# Nanobody variants against archaeal ribonuclease P protein component 1

The binder covers a patch of strands, adjoining loops and a short helical stretch on archaeal ribonuclease P protein component 1. This surface mixes charged and hydrophobic side chains with exposed backbone. Nothing here has been made or assayed: both structures and binding effects are computed.

Target sequence: MDTQWRCAKMEVVRMPWLAKNLHVVESTDSTLLGLEGTVVNETRNMILVRTTKGDKMLSKSIIRFTIDDSEIIDGQGVQQRPENRIHMNWRMN

Starting nanobody: QVQLVESGGGLVQPGGSLRLSCAASGFDFDDISMNWVRQPPGKGLEWVSDIRSNGSKTTYADSVEGRFTIIRDNDKKMVYLQMTSLKTEDTAVYYCANGYFGPRFLLSFSREAYEGQGTQVTVSS

The predicted pose of the binder on its target:
Amino acid sequence: MDTQWRCAKMEVVRMPWLAKNLHVVESTDSTLLGLEGTVVNETRNMILVRTTKGDKMLSKSIIRFTIDDSEIIDGQGVQQRPENRIHMNWRMN
Amino acid sequence: QVQLVESGGGLVQPGGSLRLSCAASGFDFDDISMNWVRQPPGKGLEWVSDIRSNGSKTTYADSVEGRFTIIRDNDKKMVYLQMTSLKTEDTAVYYCANGYFGPRFLLSFSREAYEGQGTQVTVSS
């Protein structure tokens, strides 16, 4: 089962993420493990989160994360601009 | 660089209490969830507890729920584990780290986050 199939089963991938809480649960960058912040922007490859120390730009490709305590989203499976991600015809299975 | 220093372990009798401390540096502690794990003699790592960055949510392994309390002090960059009603099966080296492991992550977590030497807790009569 590939990463895009797992994302297609989650309602959260069809929603805007702006202003929602992001929580990093896995990353190849150990300093990001456990990071929490408010989503303030999203691009094709990046998510900008607001923290107490300022805004941090997170690469989708190196994180697995949740949005408002959602199921876990694999960042590699959601590397689209947000307007494309929200309106994609996600394959079921 | 991430640095995690555990302390407060020792020898206690069953039914006793102990408070572990974790000093953290090298990351933005105030925005990062923290956890405790333990390694019993001859066994692998076992998740114990997590705490969200603002302290608003804590989670515990079933084996310690009701007996252990995870606490954080963001001003001092400290995490604590208050242990009560200790049992011999709680004997282990205890480690802290940044991250959140709860039941969702039991099969997949990074061991590279555990760079401290840990603190030994021995529960024995």
């Amino acid at each position: 089962m590939d990463t895009q199939w797992r994302c297609a089963k989650m309602e959260v991938v069809r929603m805007p993420w702006l202003a929602k809480n992001l929580h990093v649960v896995e990353s190849t960058d150990s300093t990001l493990l456990g990071l929490e912040g408010t989503v303030v922007n999203e691009t094709r490859n990046m998510i900008l989160v607001r923290t107490t120390k300022g805004d941090k730009m997170l690469s989708k490709s190196i994180i697995r994360f949740t949005i408002d305590d959602s199921e876990i989203i694999d960042g590699q499976g959601v590397q689209q601009r947000p307007e494309n991600r929200i309106h994609m015809n996600w394959r079921m299975n | 660089q991430v640095q995690l220093v555990e302390s407060g372990g020792g020898l206690v009798q069953p039914g006793g209490s102990l408070r572990l401390s974790c000093a953290a540096s090298g990351f933005d502690f105030d925005d990062i969830s923290m956890n405790w794990v333990r390694q019993p003699p001859g066994k692998g790592l076992e998740w114990v507890s997590d705490i969200r960055s603002n302290g608003s949510k804590t989670t515990y392994a079933d084996s310690v729920e009701g007996r252990f309390t995870i606490i954080r002090d963001n001003d001092k960059k400290m995490v604590y584990l208050q242990m009560t009603s200790l049992k011999t099966e709680d004997t282990a080296v205890y480690y802290c780290a940044n991250g959140y492991f709860g039941p969702r992550f039991l099969l997949s977590f990074s061991r590279e986050a555990y760079e401290g030497q840990g603190t030994q807790v021995t529960v024995s009569s």

Numbering runs sequentially along each chain and follows no antibody scheme. Each round mutates the reference, meaning the best design so far, and mutations carry forward only when a variant replaces it.

## The helical stretch and the Lys53 loop

Round 1 changes binder asparagine 98 to arginine, phenylalanine 105 to tyrosine and serine 108 to phenylalanine. Asn98 hydrogen-bonds to the backbone of target Ser30 and Leu33, Phe105 rests on target Ile72, and Ser108 has no lasting contact. Predicted binding after these mutations is worse than that of the reference. No reliable pose emerges, so the cause cannot be traced.

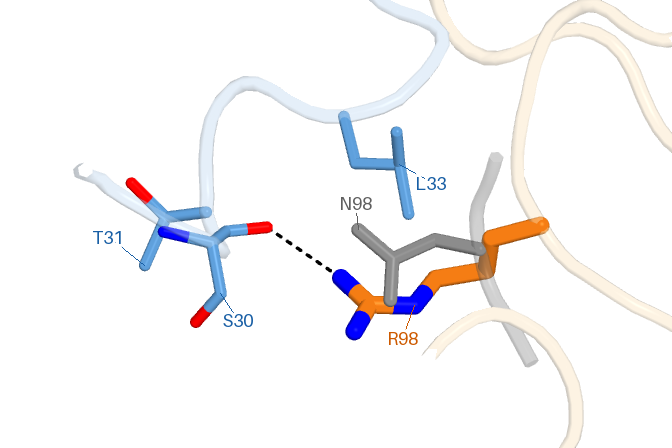
Asparagine 98 to arginine, with the old side chain gray, the new one orange, and target Ser30, Thr31 and Leu33 blue. Only one of the repeated predictions is pictured each time, with dashes for its possible hydrogen bonds; only those that persist from model to model count as bonds in the text.

Round 2 alters the binder by mutating aspartate 30 to glutamate, where Asp30 only grazes target Thr52 and Lys53. Its modelled grip stays about as it was. Glu30 brushes the same residues, suggesting that extra length matters little when the charge is kept.

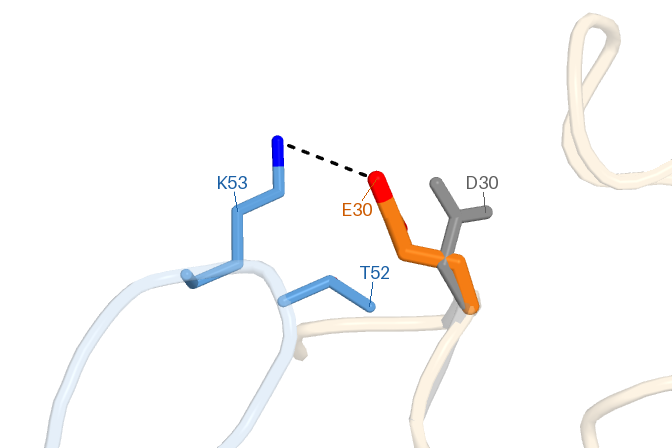
Aspartate 30 to glutamate beside target Thr52 and Lys53.

## The strands around His23

Round 3 takes binder arginine 52 to threonine. Arg52 lies against target His23 and Glu36 and forms salt bridges with Glu36 and Asp69. The variant's predicted engagement fades sharply. Its placement is uncertain, but in this background threonine may be unable to replace arginine's reach toward the acids.

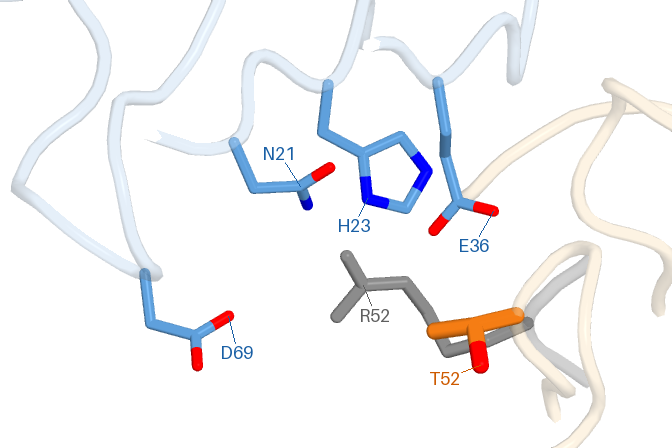
Arginine 52 to threonine near target His23, Glu36 and Asp69.

Round 4 changes binder tyrosine 100, which leans on target His23, to proline. Carrying this mutation, the binder forms a stronger predicted interaction and becomes the reference. Pro100 touches both His23 and Val25 of the target, so its compact, nonpolar ring may fit this strand more closely.

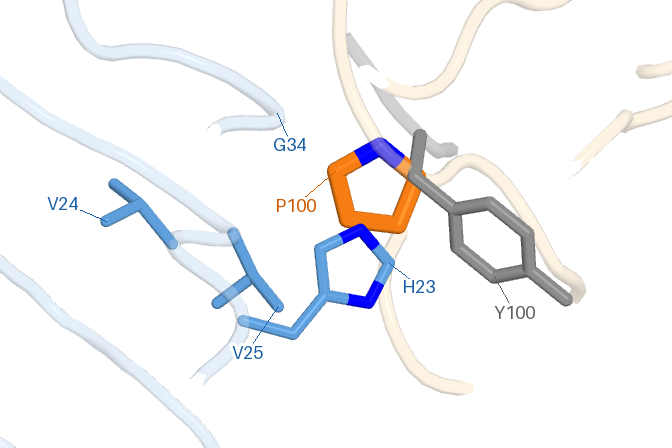
Tyrosine 100 to proline beside target His23, Val24 and Val25.

Round 5 mutates binder serine 108 to arginine. In the new reference, Ser108 touches and hydrogen-bonds to target Glu26. Seemingly, the variant's computed affinity is about the same. Arg108 finds no stable partner, which suggests that the serine's bond is dispensable.

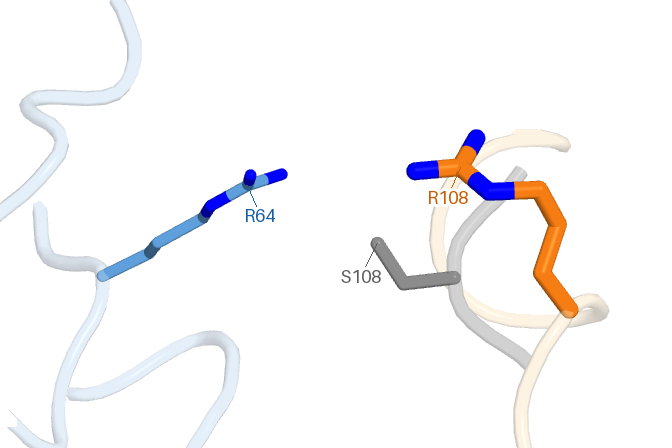
Serine 108 to arginine with target Arg64, the old binder overlaid on the new pose.

## The Gly34 to Glu36 strand and its neighbours

Round 6 changes binder aspartate 31 to glycine and isoleucine 32 to glutamine. Asp31 pairs backbones with target Glu36, rests on Thr51 and Thr52, and hydrogen-bonds to Thr52; Ile32 covers target Gly34 and Leu35. Predicted binding is far worse than that of the reference. No dependable pose results. Glycine's flexibility and glutamine's polarity could each unsettle this segment.

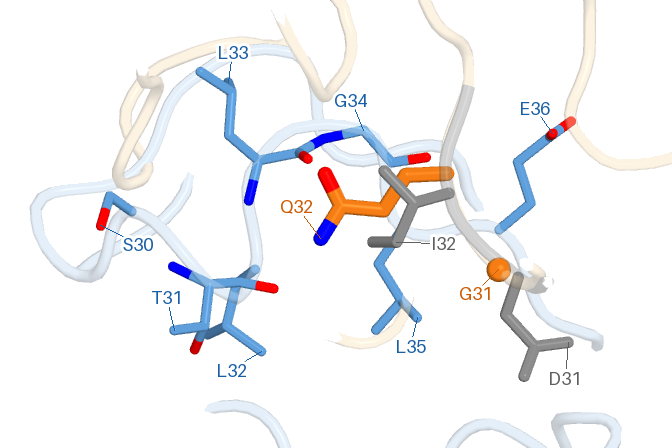
Aspartate 31 to glycine and isoleucine 32 to glutamine, overlaid on the earlier pose near target Gly34, Leu35 and Glu36.

Round 7 alters the binder with arginine 52 to asparagine and serine 108 to arginine. Arg52 now hydrogen-bonds to target His23 alongside its earlier contacts, while Ser108 meets target Glu26. The modelled grip is essentially unchanged. Asn52 merely skims target Glu36, and Arg108 holds no contact. The contacts do not explain why losing the salt bridges is tolerated here.

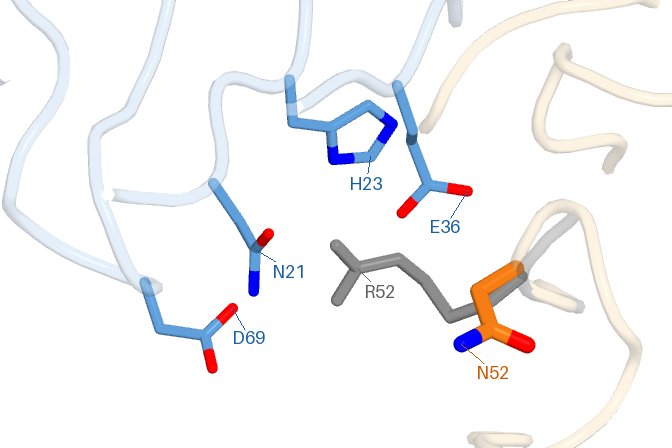
Arginine 52 to asparagine near target His23, Glu36 and Asp69.

Round 8 combines binder isoleucine 32 to leucine, arginine 52 to lysine and asparagine 98 to serine. On the target, Ile32 meets Gly34 and Leu35; Arg52 meets His23, Glu36 and Asp69; and Asn98 meets the Ser30 and Leu33 backbone. Engagement is expected to fade greatly. The variant cannot be placed reliably, and the loss cannot be pinned on any one of these conservative mutations.

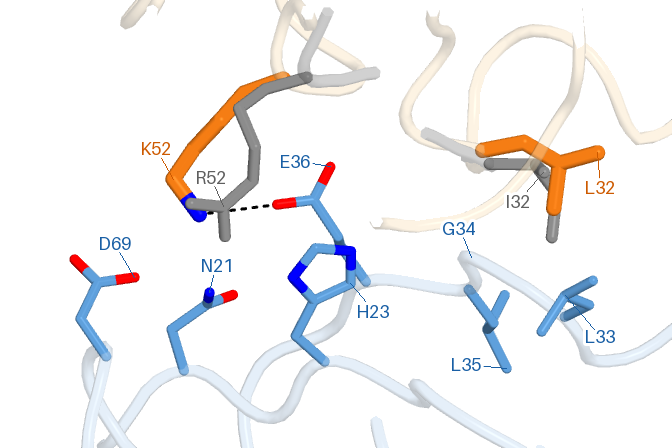
Arginine 52 to lysine and isoleucine 32 to leucine near target His23, Leu35, Glu36 and Asp69.

Round 9 changes binder aspartate 30 to leucine and phenylalanine 109 to asparagine. In this reference Asp30 forms a salt bridge with target Lys53, while Phe109 lacks a regular partner. Carrying both mutations, the binder forms a weaker predicted interaction. Leu30 grazes target Thr52, and Asn109 stays free. Losing the salt bridge may outweigh two shifts elsewhere: binder Ile32 reaches target Leu33, and binder Lys77 no longer sits near the like-charged Lys53.

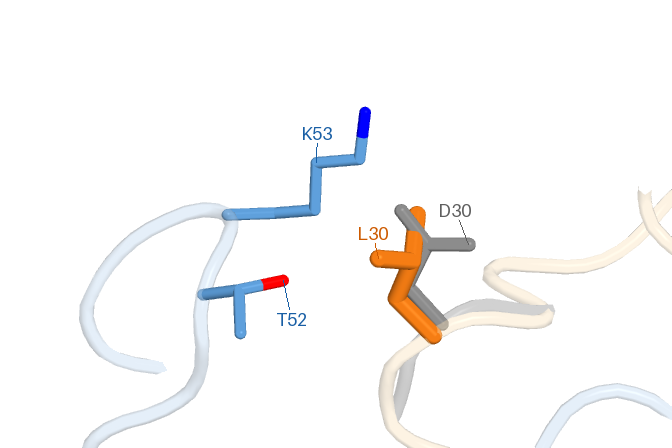
Aspartate 30 to leucine beside target Thr52 and Lys53.

Round 10 mutates binder arginine 52 to phenylalanine, arginine 104 to tryptophan and phenylalanine 109 to valine. Arg52 engages target His23, Glu36 and Asp69, Arg104 brushes target Ile72, and Phe109 has no lasting contact. Computed affinity appears far lower than that of the reference. There is no trustworthy pose, though an aromatic ring at 52 may suit the acidic patch poorly.

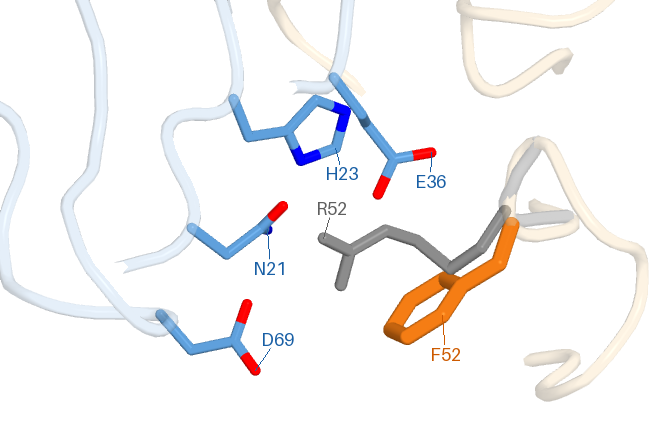
Arginine 52 to phenylalanine, overlaid on the earlier pose near target His23, Glu36 and Asp69.

Round 11 changes binder serine 33 to threonine, phenylalanine 105 to tyrosine and serine 110 to threonine. Ser33 hydrogen-bonds to target His23 and the Gly34 backbone, Phe105 covers target Val25 and Ile72, and Ser110 has no regular partner. Predicted binding is worse than that of the reference. Thr33 gains a bond to target Glu36 but loses the side-chain bond to Gly34, Tyr105 leaves Ile72, and Thr110 stays free. Either lost contact could contribute.

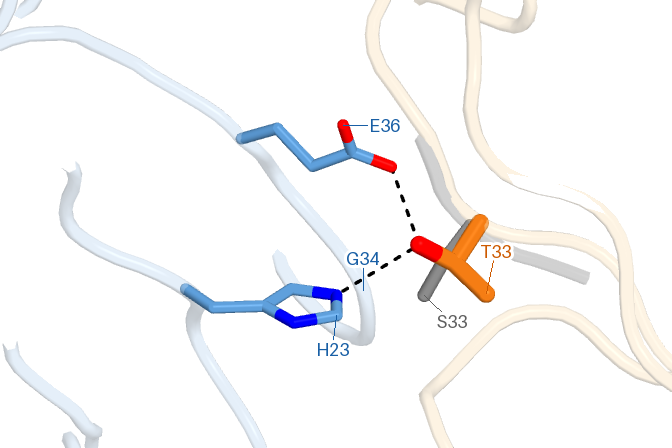
Serine 33 to threonine among target His23, Gly34 and Glu36.

Round 12 alters the binder with aspartate 31 to glutamate, proline 100 to arginine and phenylalanine 109 to isoleucine. Asp31 holds target Glu36, Thr51 and Thr52, Pro100 sits on target His23 and Val25, and Phe109 is unengaged. The modelled grip loosens greatly. No convincing pose emerges; longer side chains at 31 or 100 may disrupt a close fit.

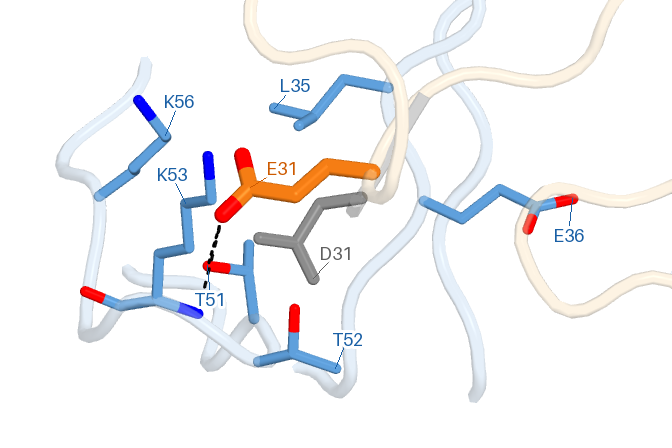
Aspartate 31 to glutamate near target Glu36, Thr51 and Thr52.

## The surface around Val25 and Ile72

Round 13 changes binder phenylalanine 101 to serine and phenylalanine 105 to tyrosine. Phe101 has no stable contact, while Phe105 lies on target Val25 and Ile72. Predicted engagement intensifies, and this variant becomes the reference. Tyr105 retains both partners, Ser101 stays free, and binder Arg104 gains a hydrogen bond to the target Ser70 backbone. The binder loop may settle differently, but neither mutation can be credited alone.

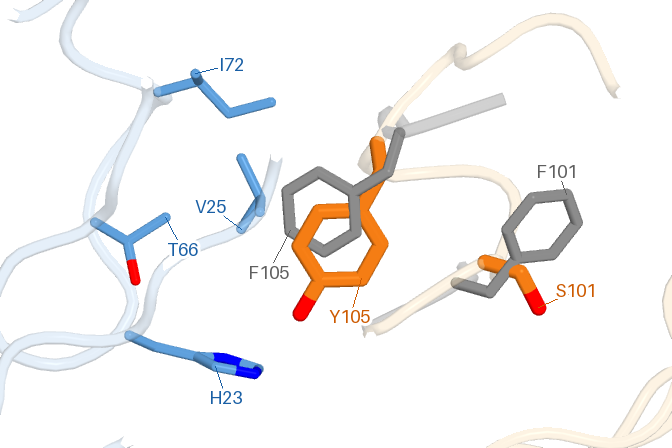
Phenylalanine 105 to tyrosine and phenylalanine 101 to serine with target His23, Val25 and Ile72.

Round 14 takes binder asparagine 98 to arginine, leucine 107 to lysine and phenylalanine 109 to leucine. Asn98 bonds to the backbone of target Ser30 and Leu33, Leu107 skims target Glu26, and Phe109 remains unengaged. With these mutations, the binder forms a stronger predicted interaction and becomes the reference.

Lys107 hydrogen-bonds to the target Val25 backbone and lies against Glu26, a plausible source of the gain, though it is not isolated. Arg98 only brushes target Ser30, Thr31 and Leu33, and Leu109 stays free. Binder Val2 and Phe27 lose their contacts with the helical stretch, which therefore seems secondary.

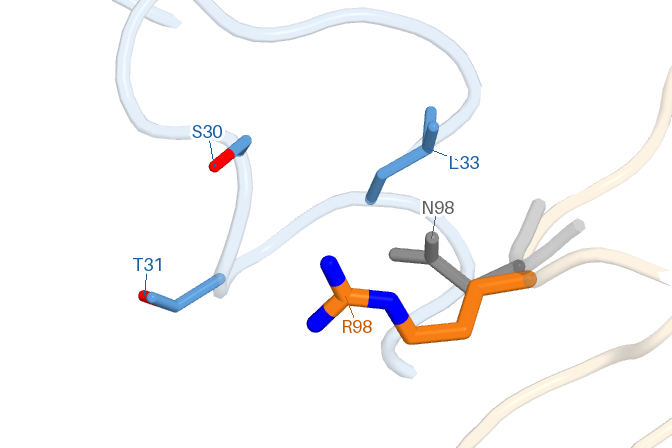
Asparagine 98 to arginine beside target Ser30, Thr31 and Leu33.

Round 15 mutates binder proline 100 to methionine and arginine 104 to tryptophan. Pro100 rests on target His23 and Val25, and Arg104 bonds to the target Ser70 backbone. Seemingly, computed affinity is far lower than that of the reference. Met100 keeps only His23, while Trp104 loses the bond and grazes target Ile72. Both losses may matter, as may the removal of proline's rigidity.

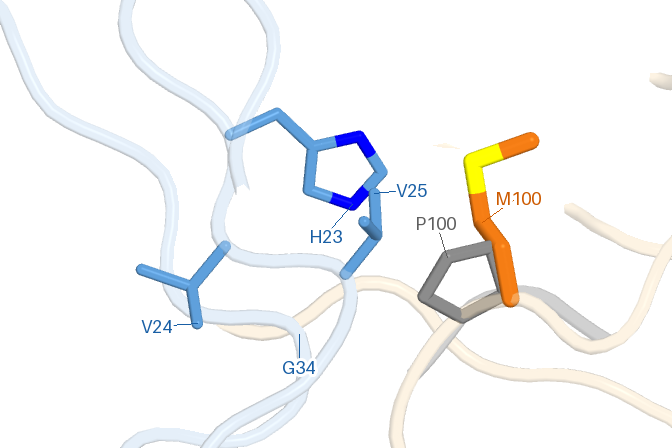
Proline 100 to methionine beside target His23, Val24 and Val25.

## From Gly34 across to Lys56

Round 16 changes binder isoleucine 32 to tyrosine, serine 33 to threonine and lysine 107 to glutamate. On the target, Ile32 covers Gly34 and Leu35, Ser33 bonds to His23 and Gly34, and Lys107 meets Val25 and Glu26. Predicted binding is far worse than that of the reference.

Tyr32 adds contacts with target Thr31 and Leu33, Thr33 again trades its side-chain bond from Gly34 to Glu36, and Glu107 disengages, perhaps repelled by Glu26. Elsewhere, binder Asp28, Pro100 and Arg104 lose target Lys56, His23 and Ser70 respectively, while Arg52 gains Asn21 and Pro100 gains Leu33. This suggests a shift of the whole interface.

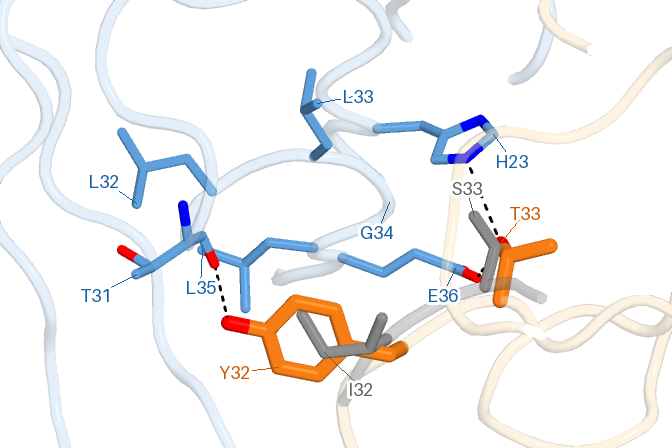
Isoleucine 32 to tyrosine and serine 33 to threonine near target His23, Thr31, Gly34 and Glu36.

Round 17 alters the binder with aspartate 28 to isoleucine. Asp28 leans on target Lys53 and forms a salt bridge with Lys56. The modelled grip loosens greatly. Ile28 still touches Lys53 but cannot pair charges. Binder Asp31 shifts contacts from target Thr52 toward Thr51 and Lys53, and binder Arg104 loses its bond to Ser70. The acid probably helps position the binder beside these lysines.

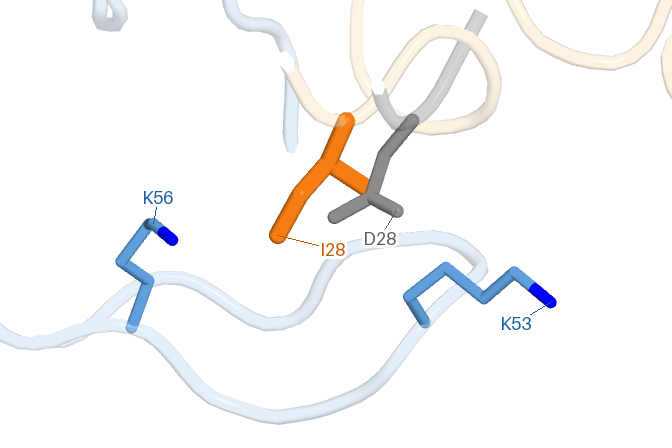
Aspartate 28 to isoleucine beside target Lys53 and Lys56.

## The whole interface

The best design is the round 14 variant, which has a confidently modelled interface and far better predicted binding than the start. It carries Arg98, Pro100, Ser101, Tyr105, Lys107 and Leu109.

Final sequence: QVQLVESGGGLVQPGGSLRLSCAASGFDFDDISMNWVRQPPGKGLEWVSDIRSNGSKTTYADSVEGRFTIIRDNDKKMVYLQMTSLKTEDTAVYYCARGPSGPRYLKSLSREAYEGQGTQVTVSS

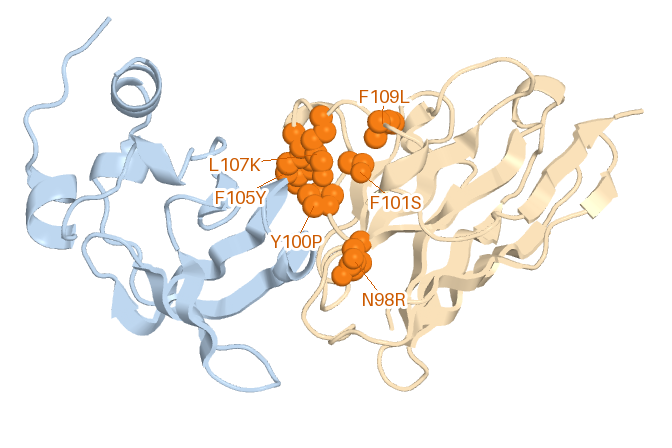
The final complex, with the target pale blue, the binder pale orange and side chains that differ from the start as orange spheres.

The predictions favor an acid at binder position 28 facing target Lys56, and compact proline at 100 against target His23 and Val25; single mutations support both. Combined mutations suggest keeping binder Asp31, Ile32 and Ser33, which supply backbone pairing, nonpolar packing and short hydrogen-bonding side chains along target Gly34 to Glu36. They also favor an acid at 30 near target Lys53.

Toward target Glu36 and Asp69, the models favor arginine at 52, although asparagine is tolerated in one background, and binder Lys57 also pairs with Asp69. Across the remaining surface, they favor an aromatic ring at 105 over target Val25 and Ile72, flanked by Arg104 and Lys107, whose long side chains reach target backbone. Positions 101 and 109 make no lasting contact, and 108 accepts serine or arginine.

The predictions argue against isoleucine at 28 and threonine at 52. Less certainly, they disfavor leucine at 30, replacements at 31 to 33, lysine or phenylalanine at 52, long side chains at 100, tryptophan at 104 and an acid at 107.